# Fitting a helical minibinder to methylmalonyl-CoA epimerase

This site on mitochondrial methylmalonyl-CoA epimerase mixes nonpolar side chains with histidines, lysines and acidic residues. A binder has to cover the greasy surfaces while giving nearby charges a partner or access to water. All structures and outcomes here come from computational prediction rather than measurement, and real binding may differ.

Target sequence: MAAALVRLGARHVLRIRSSTSWLSRHHYSDSAWSLGRLNHVAIAVPDLTDAVKVYRDVFQAKVSEPQALPEHGVTVVFVELENTKLELLEPLGDNSPIGGYLKKKPGGGMHHVCLEVNNISEAMKTLQEKKVKVLDPEPKIGAHSKPVVFLHPKDCGGVLVELEEA

Starting binder, 89 residues with three helices: RPPPSFDSLRSRFSEAAEELFYEYEREEEEEEGGEEEAEERFDRLMRRARRAAEELVESAAEELDPEQREEYRRRLERWAFMVLLYFLV

Each variant is compared with its parent, the best design up to that point.

## The third helix and the C-terminus

M82I is predicted to be advantageous. Met82, in the binder's third helix, rests against the target's Pro97. Isoleucine keeps that contact and adds the target's His72, suggesting that a compact, branched side chain fits better between the two rings. The variant becomes the parent.

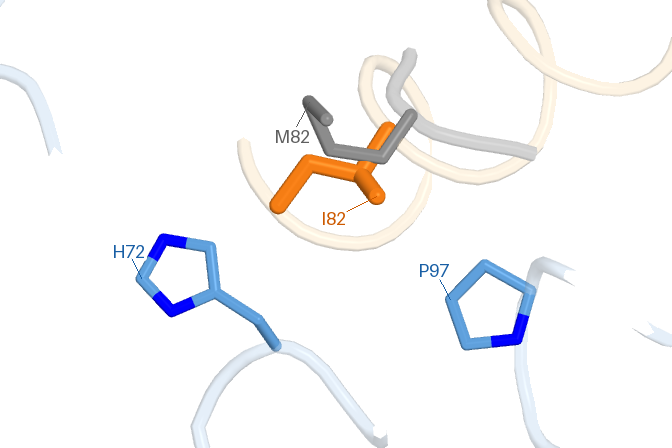
M82I beside the target's His72 and Pro97, with the old side chain in gray, the new one in orange and target residues in blue. Each close-up shows one of several predicted models, with close polar atoms joined by dashes; some don't hold up in repeat predictions, and the text doesn't count them.

With R75T/V89I, computed binding drops sharply. In the parent, the binder's Arg75 forms a salt bridge with the target's Glu71, and its terminal Val89 nestles against the target's Tyr101, His111 and Leu160. The variant cannot be placed reliably on the target. Threonine cannot make the salt bridge and isoleucine may crowd the valine's niche, but their effects cannot be separated. Neither is kept.

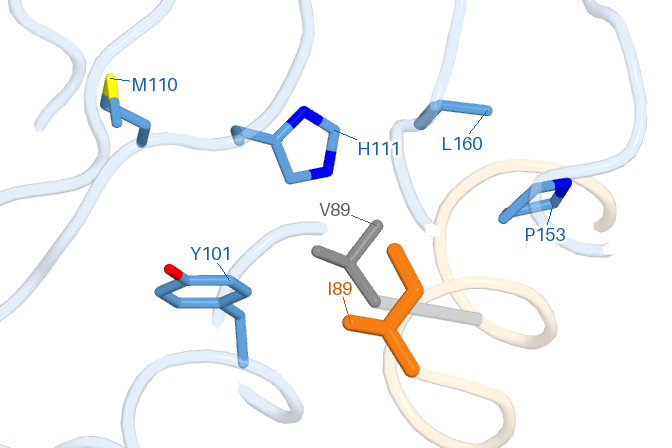
V89I with the target's Tyr101, Met110, His111, Pro153 and Leu160.

V83N/L88I is predicted to be strongly deleterious. The binder's Val83 lies on the target's Pro97, and its Leu88 on the target's His152 and Pro153. Again no trustworthy binding geometry emerges. Asparagine brings a polar amide to a nonpolar contact, while isoleucine branches closer to the backbone than leucine. Either could be responsible, and the parent stays.

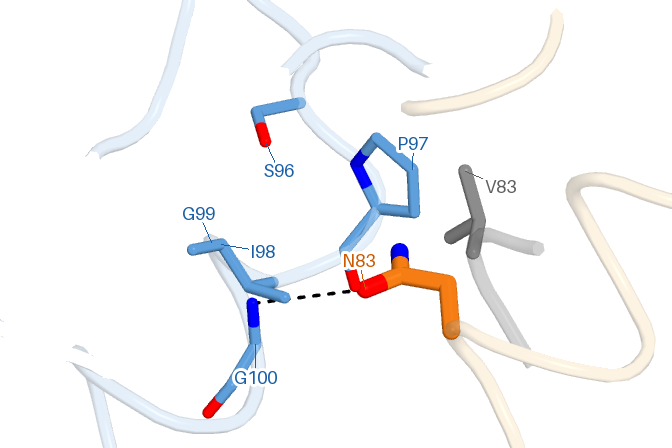
V83N with target residues Ser96, Pro97, Ile98, Gly99 and Gly100.

R78N/L85R is predicted to be neutral. The binder's Arg78 gives up its salt bridge to the target's Asp136, and the new Arg85 forms one instead. Like leucine, Arg85 touches the target's Phe150 and hydrogen-bonds through its backbone to His111, although the contact with the target's Leu160 goes. Arginine's flexible carbon chain plausibly stands in for leucine while its tip reaches the acid. The pair is not adopted.

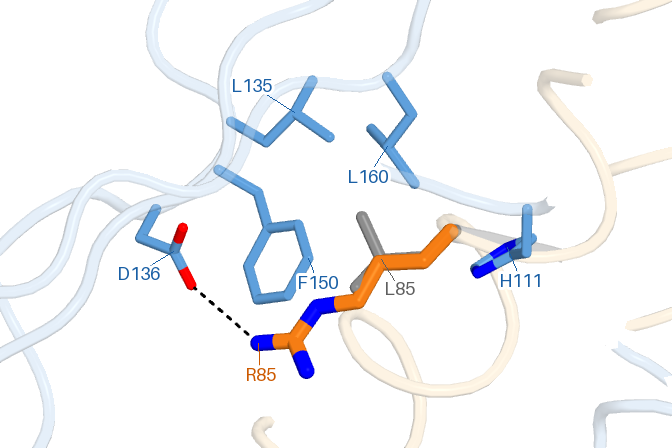
L85R among the target's His111, Leu135, Asp136, Phe150 and Leu160.

L88D makes the modelled interaction much weaker, and is discarded. The binder's leucine covers the target's His152 and Pro153, whereas the aspartate variant has no dependable placement. A short carboxylate probably both loses the nonpolar contact and pays a price for shedding water.

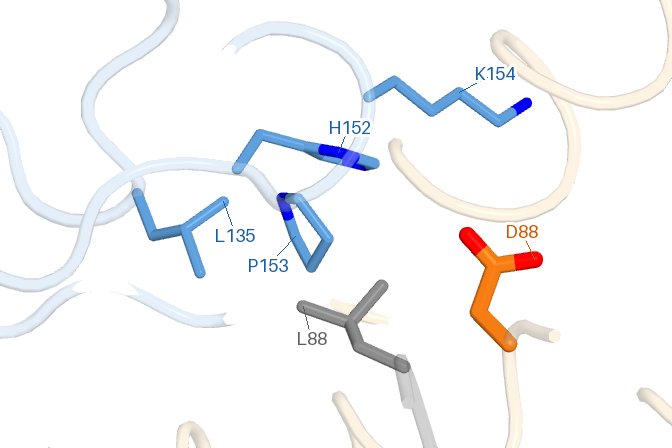
L88D near the target's Leu135, His152, Pro153 and Lys154.

## The edges at target Lys104 and Lys154

E25W is predicted to be tolerated, without gain. Glu25, in the binder's first helix, leans on the target's Lys104, and tryptophan does likewise. The binder's Val89 loses a backbone hydrogen bond to that lysine. This position seems to have room for a large ring but little use for one, and Glu25 remains.

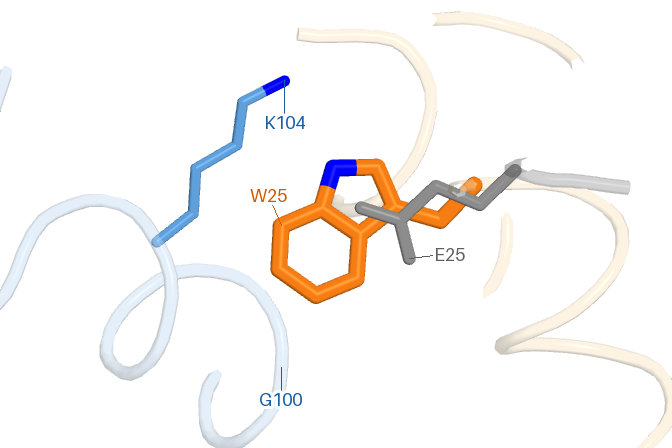
E25W beside the target's Gly100 and Lys104.

E35L leaves computed binding about the same. Glu35, in the binder's second helix, touches the target's Lys154 but also sits near the like-charged Asp155. Leucine contacts both and removes the repulsion. That relief alone appears to count for little, so the parent is unchanged.

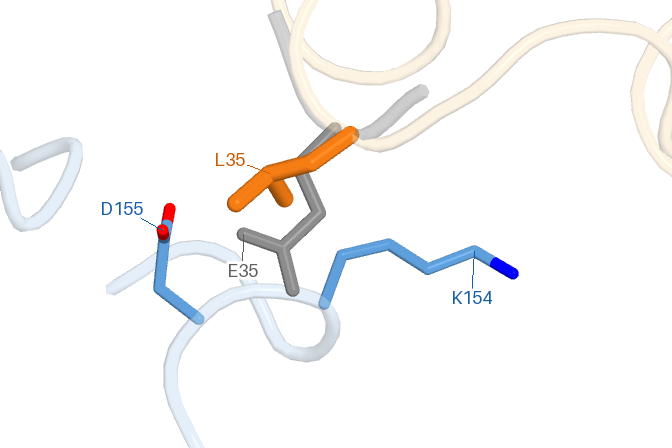
E35L with the target's Lys154 and Asp155.

## Along the third helix, from position 82 to 88

Y22E/L88F is predicted to bind far worse. Position 22, in the binder's first helix, makes no lasting target contact with either residue, and Phe88 meets the target's His152 and Pro153 just as leucine does. Nearby, the target's Lys154 trades the binder's Glu35 and Ala38 for Glu39. These contacts do not explain so large a loss. The ring may fit awkwardly, or losing Tyr22 may unsettle the binder's fold. Both mutations are dropped.

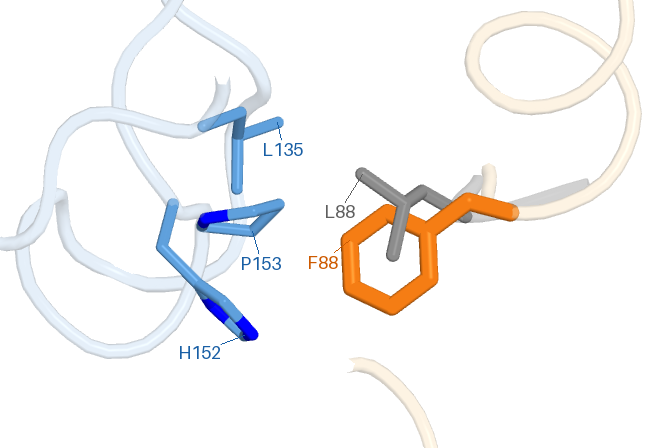
L88F with the target's Leu135, His152 and Pro153.

For L85F, the prediction is severe damage. The binder's Leu85 sits against the target's Phe150 and Leu160, with its backbone bonded to His111, but the phenylalanine variant yields no credible complex. Since the longer arginine is accommodated alongside R78N, the likely problem is the width and rigidity of the ring. Leucine stays.

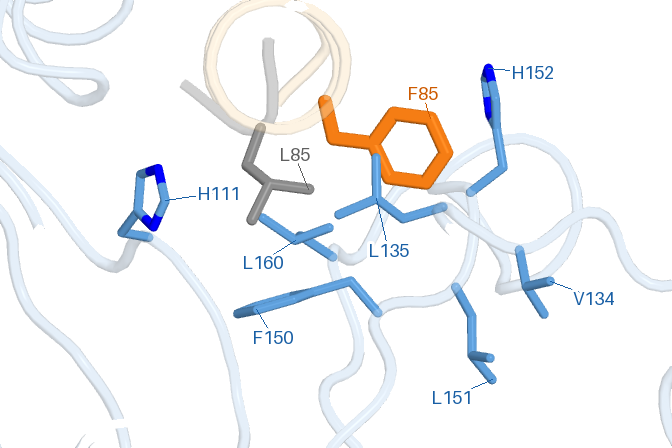
L85F amid the target's His111, Val134, Leu135, Phe150, Leu151, His152 and Leu160.

Computed binding goes down with I82S/F87D. The binder's Ser82 still touches the target's Pro97 but no longer reaches His72. Its Asp87 keeps the backbone hydrogen bond to the target's Lys104 and adds a salt bridge, while losing phenylalanine's contact with Gly100. The binder's Tyr86 also leaves the target's Tyr101. The new charge pair apparently cannot repay the lost packing, and the variant is set aside.

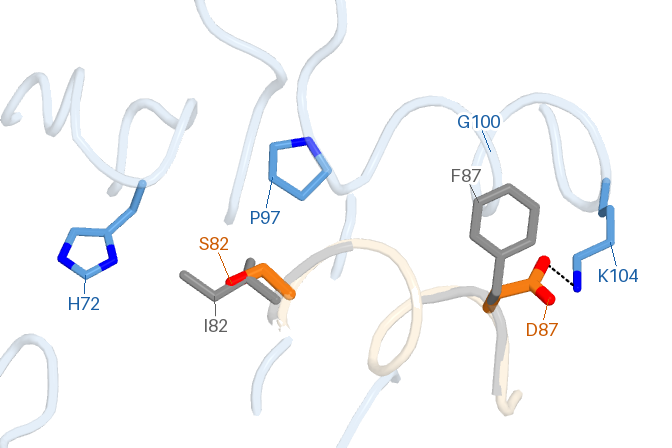
I82S/F87D with the target's His72, Pro97, Gly100 and Lys104.

## The second helix and its neighbors

F42W is predicted to be neutral. Phe42, in the binder's second helix, lies on the target's Leu135. Tryptophan preserves this and adds a hydrogen bond to that residue's backbone, but other contacts fade, including the binder's Glu35 with the target's Lys154. Gains and losses may cancel, and the mutation is not retained.

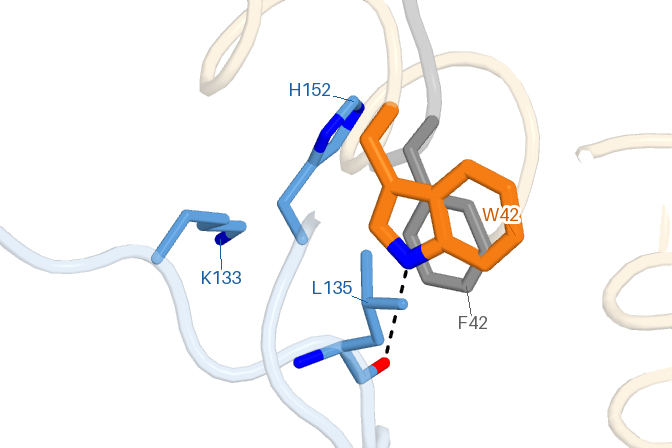
F42W near the target's Lys133, Leu135 and His152.

E35I/F42Y strengthens the modelled interaction. The binder's Ile35 stays against the target's Lys154 without placing an acid beside Asp155. Its Tyr42 hydrogen-bonds to the backbone of the target's Leu135 and extends the ring's contacts to Lys133 and His152. E35L and F42W each offer similar chemistry with no predicted benefit, so the exact shapes or the combination may matter. Both mutations pass into the new parent.

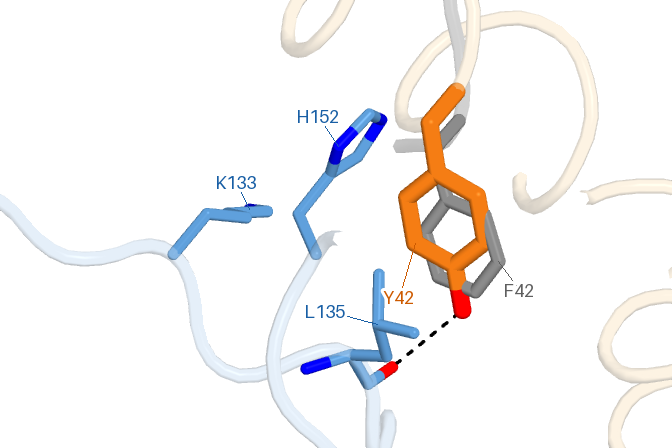
F42Y with the target's Lys133, Leu135 and His152.

A38E/Y86F is predicted to be highly damaging. The binder's Ala38 touches the target's Lys154; glutamate also reaches His152, while the binder's Ile35 loses its contact with the lysine. In the third helix, Phe86 retains tyrosine's contacts with the target's Pro97, Ile98, Tyr101 and His111. A larger, charged residue at 38 may disturb the second helix's fit, though this variant cannot rule out a cost from the missing hydroxyl. The parent stands.

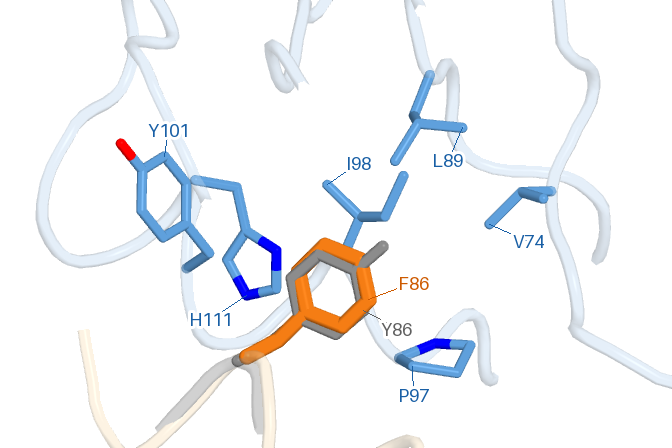
Y86F among the target's Val74, Leu89, Pro97, Ile98, Tyr101 and His111.

## Around target Asn95, Pro97 and the Leu135 loop

R78N, now alone, makes no appreciable difference to computed binding. In this parent, the binder's Arg78 only grazes the target's His72 and Asp136, and asparagine merely brushes Lys140. There seems to be little interaction to lose, and arginine is left in place.

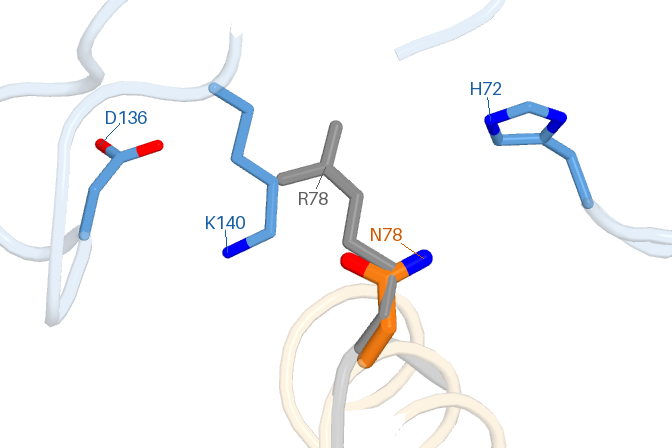
R78N near the target's His72, Asp136 and Lys140.

S11D is predicted to be tolerated but no better. Ser11, in the binder's first helix, hydrogen-bonds to the target's Asn95, and so does aspartate. Either oxygen-bearing side chain seems adequate for this neutral amide. Serine is kept.

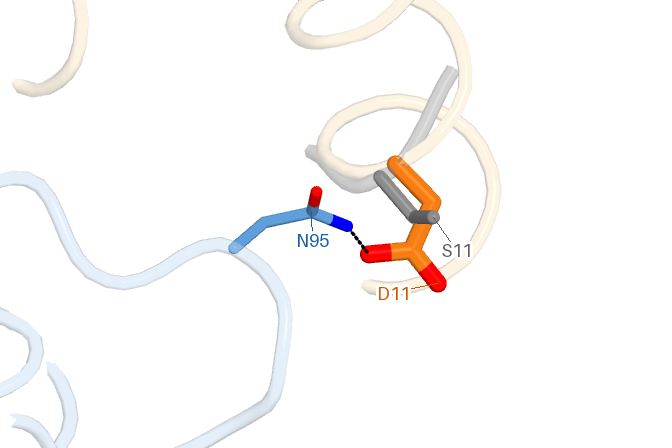
S11D beside the target's Asn95.

With M46Q/Y86F, computed binding goes up. Met46, in the binder's second helix, has no persistent target contact, whereas glutamine hydrogen-bonds to the backbone of the target's Leu135 and rests on Pro137. The binder's Phe86 again preserves tyrosine's contacts. Elsewhere, the target's Lys104 loses its salt bridge with the binder's Glu25 and gains a hydrogen bond to the Phe87 backbone. The glutamine contacts are a plausible source of the gain, although neither mutation is tested alone. The result also suggests that A38E was the main liability in A38E/Y86F. Both M46Q and Y86F are carried forward.

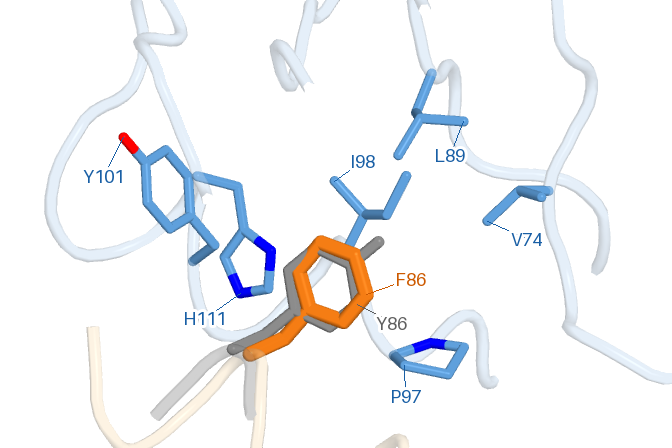
Y86F with target residues Val74, Leu89, Pro97, Ile98, Tyr101 and His111.

## The complete interface

The best design overall carries E35I/F42Y/M46Q/M82I/Y86F. It is predicted to bind far better than the starting design, and its interface is modelled with confidence.

Final binder: RPPPSFDSLRSRFSEAAEELFYEYEREEEEEEGGIEEAEERYDRLQRRARRAAEELVESAAEELDPEQREEYRRRLERWAFIVLLFFLV

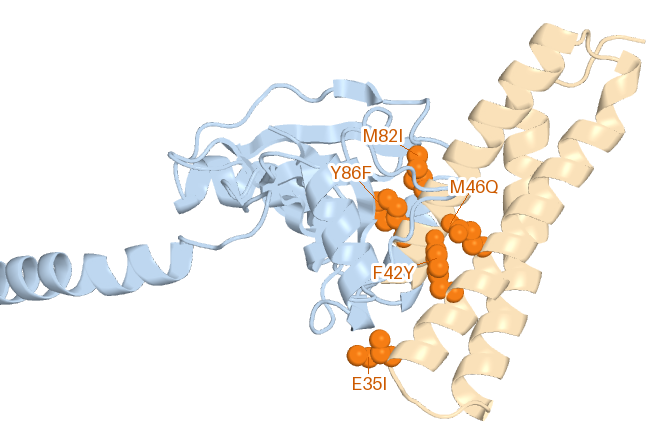
The final complex, with the target in pale blue, the binder in pale orange and side chains that differ from the start as orange spheres.

The predictions favor a closely fitted, mostly nonpolar third helix. Binder Trp79, Ile82, Val83 and an aromatic ring at 86 gather around the target's Pro97, with isoleucine preferred to methionine at 82. Binder Phe81 and Leu85 cover the target's Phe150, Leu88 meets its Leu135 and Pro153, and Val89 sits against its Tyr101, His111 and Leu160.

On the binder's second helix, they favor nonpolar Ile35 and small Ala38 beside the target's Lys154, together with Tyr42 and Gln46, which hydrogen-bond to the target's Leu135 backbone. Salt bridges from binder Asp43 to target Lys133 and from binder Arg75 to target Glu71 persist. Binder positions 11, 25 and 78 accept the substitutions tried, without predicted benefit.

The clearest things to avoid in the binder are a rigid ring at 85 and an acid at 88. Evidence from paired mutations also counsels caution with other replacements of Leu88, polar residues at 82, 83 or 87, glutamate at 22 or 38, threonine at 75 and a larger residue at 89.